The binder, a nanobody, covered a patch of helix and strand on a toxin from Alphaproteobacteria, where hydrophobic side chains lay among charged ones.

Target sequence: MRRLDFARAALADLDAIYRHSLTEFGEAQADHYAGMIDAAFQLLAEFPEAGVLVPDRVDGLRRRNVGAHAILYQALTNRVRIVRLLHQRMDPNRHL

Starting binder sequence: EVQLVESGGGLVQAGGSLRLSCVASGITVETSRLAWYRQPPGNERDWVATIFVISTKYADSVKGRFTVSRDNAKNTLYLQMNSLEPEDTATYYCWDYENKIWGQGTLVTVSS

Residues are numbered sequentially along each chain, not by an antibody scheme. At the start, the binder's CDR2 lay against the target's L4, F6, L14, A34, I37, D38, F41 and Q42. CDR1 reached the target's F6, L11 and Q42, and CDR3 reached its R3.

Every structure and outcome here was computed by a prediction model, and none was measured in a laboratory. Each step made replacements in the best binder so far, the parent sequence, and was compared with it.

## Step 1: F52->L

Given F52->L, the model expected greatly diminished binding. The binder's F52 had rested against the target's L4, D38, F41 and Q42, and the variant could not be placed reliably. Leucine may have been a poor substitute for a flat ring.

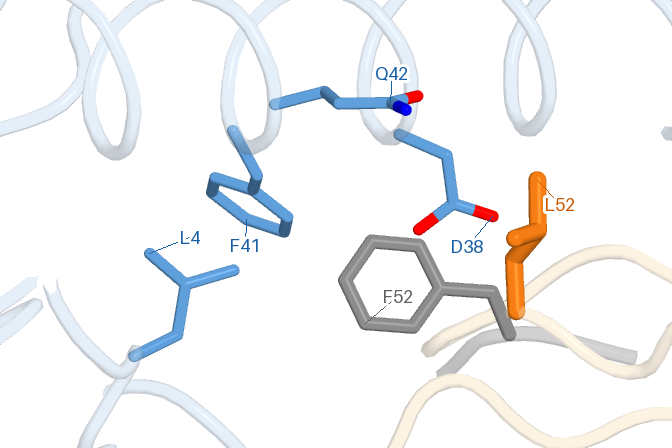
F52->L near target L4, D38, F41 and Q42, with the old side chain gray, the new one orange and target residues blue. Throughout, dashed lines are the polar contacts of just the one model drawn; the text goes by what most predictions agree on, which may be fewer bonds.

## Step 2: V53->L

Once V53->L was made, the binder was predicted to grip far more loosely than the parent sequence. Valine had touched the target's F6. The variant's position was uncertain, so contacts could not explain the loss.

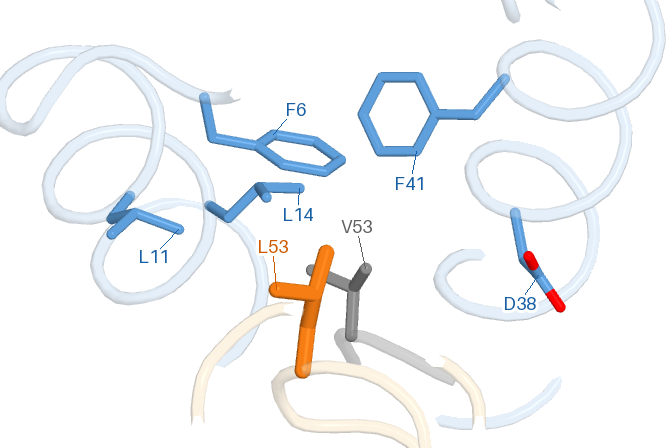
V53->L near target F6, L14 and F41.

## Step 3: R33->Y/N99->Y

R33->Y/N99->Y amounted to a large predicted downgrade. The binder's R33 had met the target's Q42, while N99 had no steady partner. No dependable arrangement emerged, and neither tyrosine could be blamed alone.

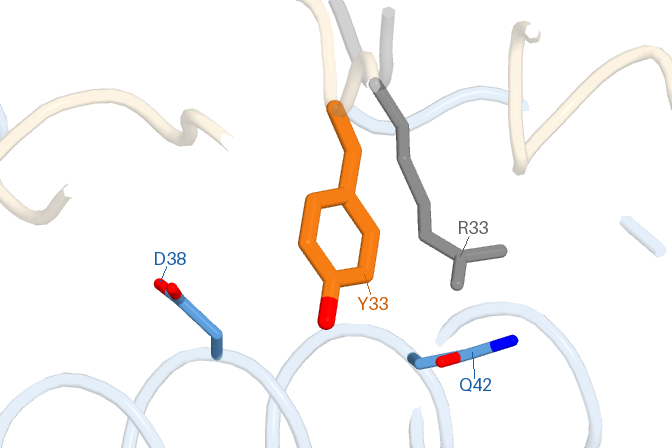
R33->Y near target D38 and Q42.

## Step 4: T31->L

With T31->L, expected binding fell sharply. Threonine had sat against the target's F6 and L11. Although these neighbors were hydrophobic, the variant found no clear placement, perhaps because leucine needed more room.

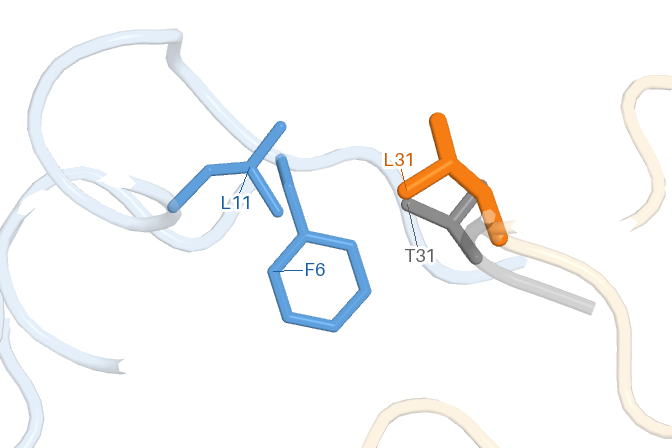
T31->L near target F6 and L11.

## Step 5: I54->V/S55->Q

After I54->V/S55->Q, the modelled grip was much looser. The binder's I54 had touched the target's L14, A34 and I37, and both replaced residues had hydrogen-bonded to its D38. The variant did not dock convincingly, and the two effects could not be separated.

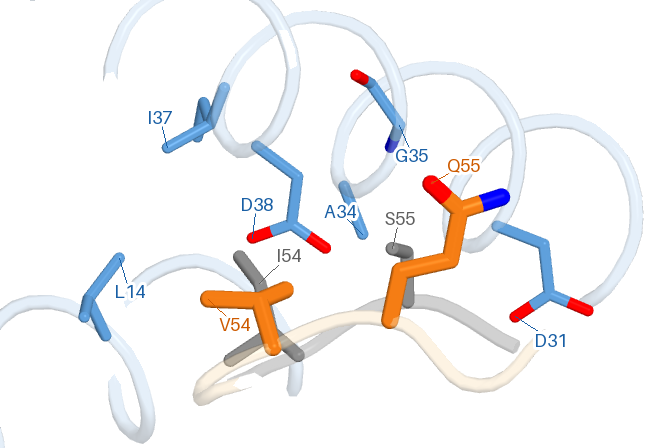
I54->V/S55->Q near target L14, A34, I37 and D38.

## Step 6: V53->L/T56->H

V53->L/T56->H was a predicted upgrade and became the parent sequence. Leucine kept valine's contact with the target's F6 and added L14 and F41. H56 grazed the target's Y18 and D31, where threonine had lacked a steady partner.

Elsewhere, the binder's R33 gained a salt bridge to target D38, its F52 traded target F41 and Q42 for F6, and its I54 traded target I37 for Y18. Since V53->L alone had fared badly, H56 apparently let the loop settle in a way that suited leucine.

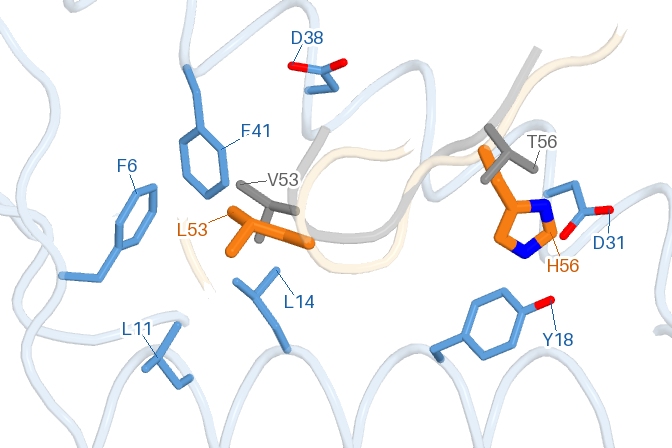
V53->L/T56->H near target F6, L14, Y18, D31 and F41.

## Step 7: E30->R/H56->T

Given E30->R/H56->T, the model expected far weaker binding and offered no trustworthy placement. The binder's E30 had formed a salt bridge with the target's R8, which arginine would tend to repel. Removing H56 also withdrew L53's apparent support, so either replacement could have mattered.

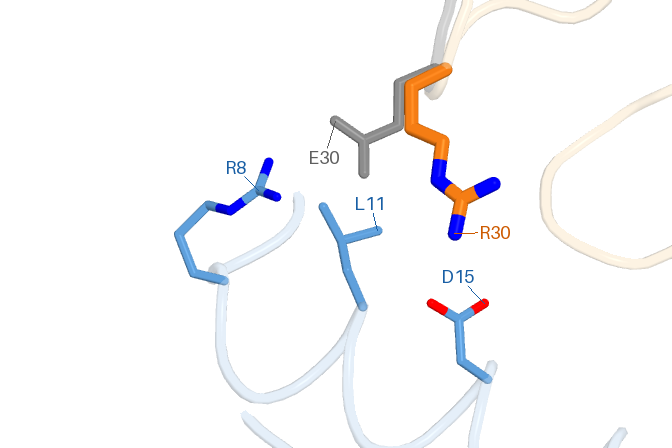
E30->R near target R8, with the variant laid onto the earlier design's pose.

## Step 8: E98->D

Once E98->D was made, the predicted grip loosened greatly and the binder's position became unclear. Glutamate had formed a salt bridge with the target's R3. Aspartate kept the charge but, one carbon shorter, probably lacked the reach.

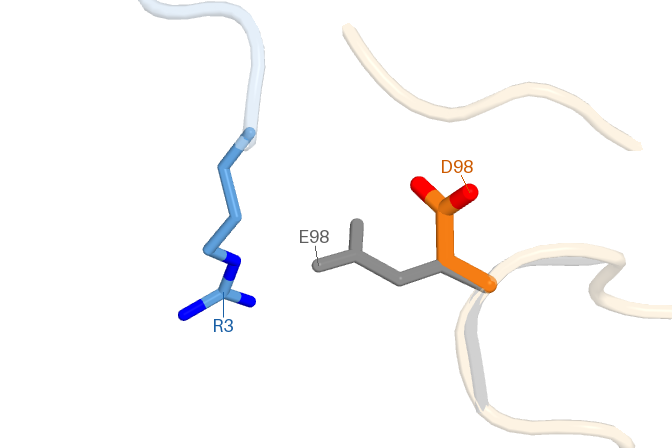
E98->D near target R3, with the variant laid onto the earlier design's pose.

## Step 9: F52->H/N99->D

F52->H/N99->D counted as a predicted upgrade and was carried forward. Histidine gave up phenylalanine's contact with the target's L4, stayed against F6 and D38, and added a hydrogen bond to D38. Unlike asparagine, D99 engaged the target's R3, forming a salt bridge. The binder's E98 also gained a hydrogen bond to the backbone of target L4. Both replacements supplied complementary polar chemistry, though neither was tested alone.

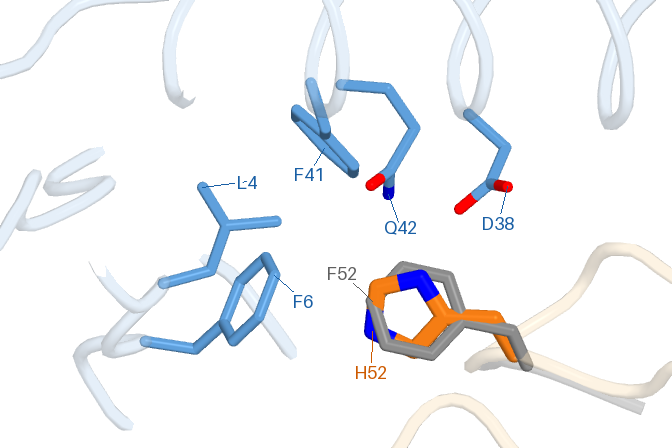
F52->H near target L4, F6 and D38.

## Step 10: S55->E

With S55->E, the model expected much poorer binding. Serine had nestled against the target's A34 and D38. Glutamate touched G35 and D38 instead, bringing two negative charges together. Repulsion probably added to the cost of a larger side chain.

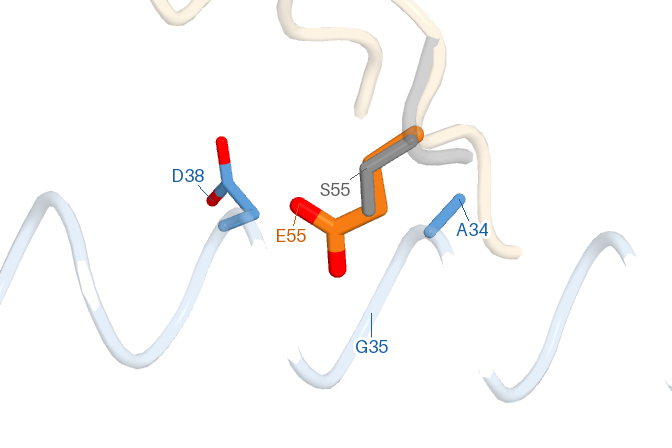
S55->E near target A34, G35 and D38.

## Step 11: S55->P/D99->F

After S55->P/D99->F, the modelled hold was far looser, with no settled arrangement. Proline may have distorted the loop beside the target's A34 and D38, while phenylalanine could not reproduce the salt bridge to its R3.

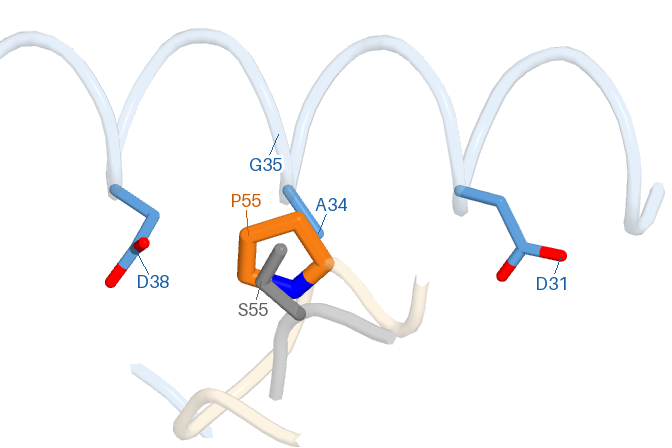
S55->P near target A34 and D38, with the variant laid onto the earlier design's pose.

## Step 12: L53->V/S55->I

L53->V/S55->I was a steep predicted downgrade. Valine retained the target's F6 and L14 but no longer reached F41. Isoleucine met the target's A34 and D38, as serine had, but the binder's H52 lost its packing against D38. Lost reach and added bulk could both have contributed.

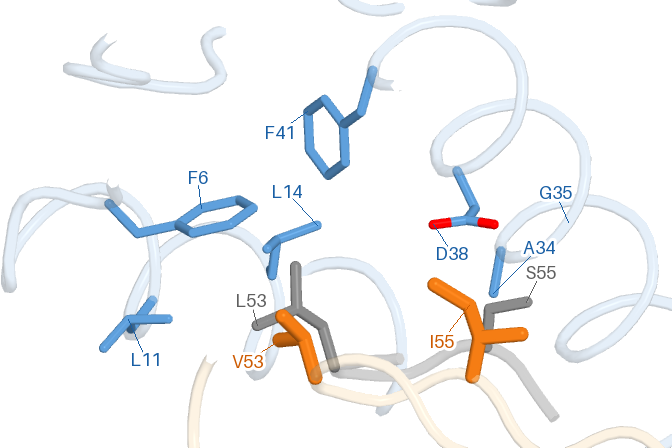
L53->V/S55->I near target F6, L14, A34, D38 and F41.

## Step 13: S55->K

Given S55->K, expected binding was greatly diminished, and the model could not seat the binder reliably. Lysine might have paired with the target's D38, yet it fared badly, as glutamate had. This suggested that serine's small size mattered more than charge.

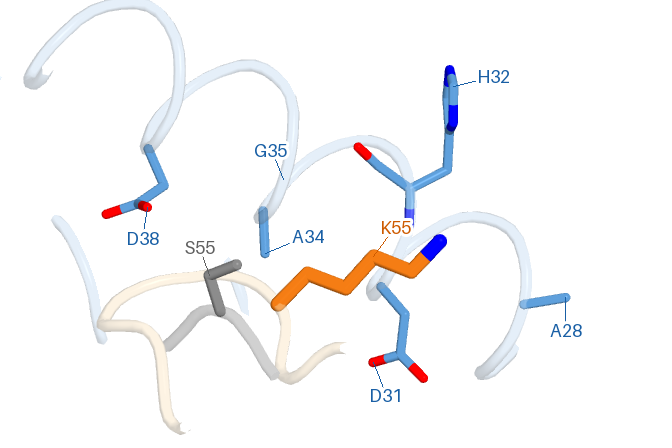
S55->K near target D31, A34 and D38, with the variant laid onto the earlier design's pose.

## Step 14: L53->F/I54->P

Once L53->F/I54->P was made, the predicted grip was far looser and the placement doubtful. The binder's L53 had touched target F6, L14 and F41, and its I54 target L14, Y18 and A34. Phenylalanine may have crowded the site, or proline may have bent the loop.

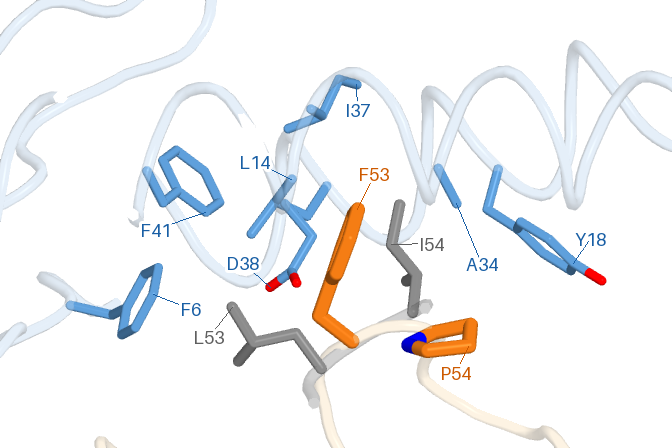
L53->F/I54->P near target F6, L14, Y18 and F41.

## Step 15: L53->W/D99->Y

L53->W/D99->Y came out as a major predicted downgrade, without a credible docking position. Tryptophan was perhaps too large for leucine's space among the target's F6, L14 and F41, and tyrosine removed a charge that had paired with its R3.

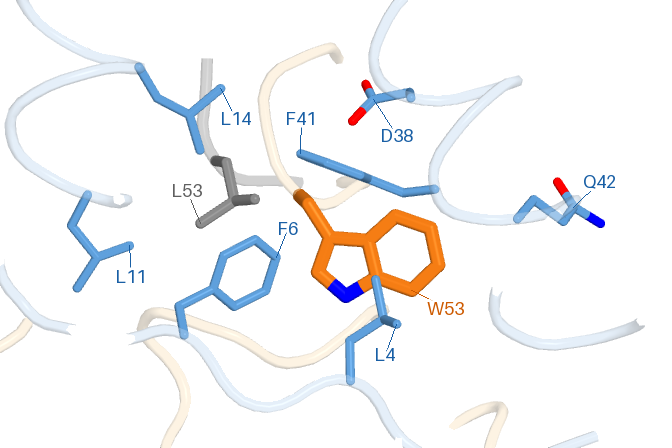
L53->W near target F6, L14 and F41.

## Step 16: H52->F/E98->D

With H52->F/E98->D, the model expected diminished binding. Phenylalanine touched the target's L4 and F6 but lost histidine's hydrogen bond to D38. Aspartate only brushed the target's R3, giving up glutamate's salt bridge and its hydrogen bond to the L4 backbone. This fitted the idea that position 98 needed length.

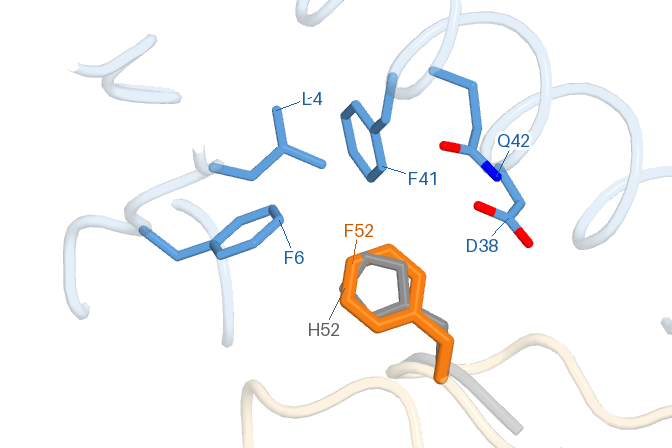
H52->F near target L4, F6 and D38.

## Step 17: T31->I/D99->N

After T31->I/D99->N, the modelled grip was much weaker and the binder's position unresolved. Isoleucine, like leucine earlier, may have been too bulky beside the target's F6 and L11. Asparagine also lacked the charge for a salt bridge to its R3.

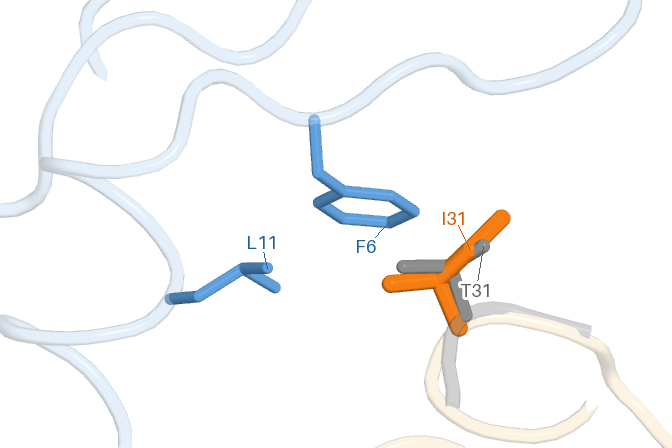
T31->I near target F6 and L11, with the variant laid onto the earlier design's pose.

## Step 18: R33->H

R33->H was a large predicted downgrade. Arginine had formed a salt bridge with the target's D38, whereas histidine only skimmed its Q42. The binder's S55 also lost contact with target A34. A shorter, mostly neutral side chain apparently could not serve here.

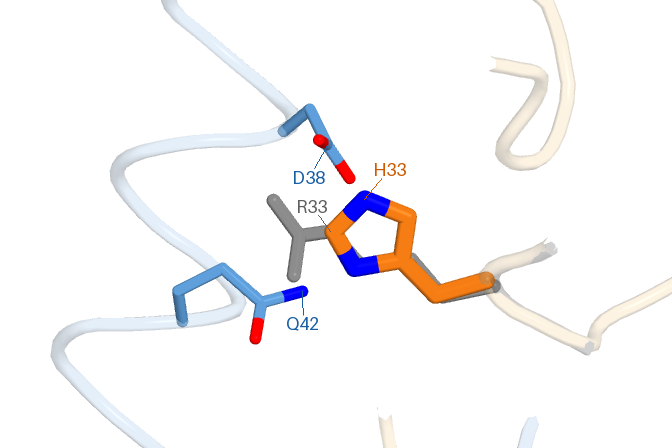
R33->H near target D38 and Q42.

## Step 19: I54->H

Given I54->H, the model expected improved binding, and the replacement was kept. Histidine retained the target's L14 and Y18, left A34, and hydrogen-bonded to D15. A polar ring seemed to suit this border between hydrophobic and acidic surface. The gain came despite lost contacts between binder E30 and target R8, binder L53 and target L14, and binder S55 and target A34.

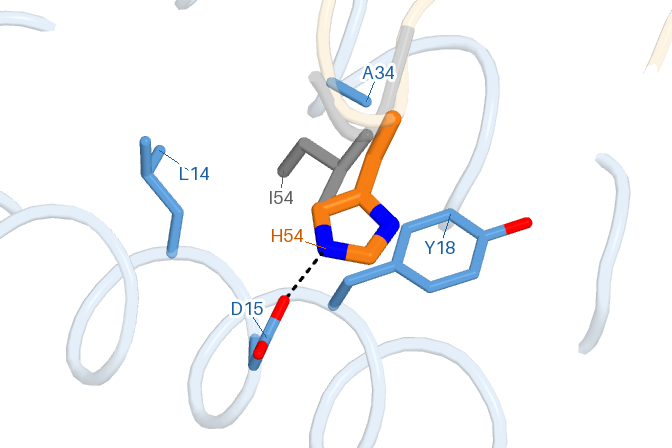
I54->H near target L14, D15, Y18 and A34.

## What the predictions favored

The best design combined F52->H/V53->L/I54->H/T56->H/N99->D. It was predicted to bind far better than the starting binder, with a confidently modelled interface.

Final binder sequence: EVQLVESGGGLVQAGGSLRLSCVASGITVETSRLAWYRQPPGNERDWVATIHLHSHKYADSVKGRFTVSRDNAKNTLYLQMNSLEPEDTATYYCWDYEDKIWGQGTLVTVSS

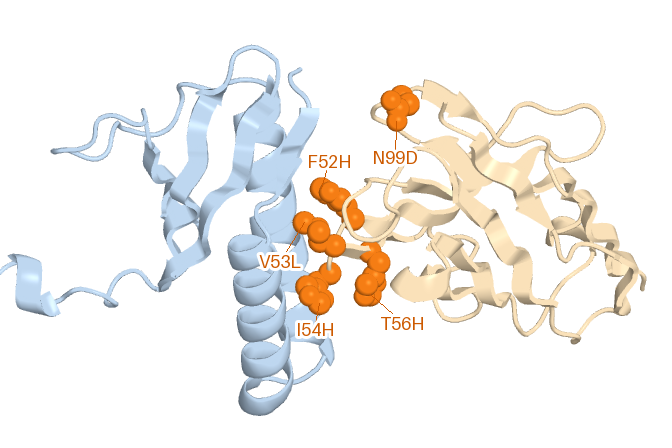
The final complex, with the target pale blue, the binder pale orange and side chains that differ from the start as orange spheres.

The predictions favored a CDR2 that paired a modest hydrophobic core with polar rings. The binder's L53 lay against target F6 and F41, while its H52, H54 and H56 hydrogen-bonded to target D38, D15 and D31, respectively. In CDR3, they favored acidic side chains facing target R3, with a full-length glutamate at 98 and aspartate at 99. In CDR1, they favored a compact threonine at 31 against target F6 and L11, and arginine at 33, which finally rested against target Q42.

The predictions argued against enlarging the binder's T31 or S55 and against shortening its R33 or E98. Aromatics at 53 or 99, prolines in CDR2 and leucine at 53 without histidine at 56 also fared badly, although the aromatics and prolines were only tried alongside other replacements.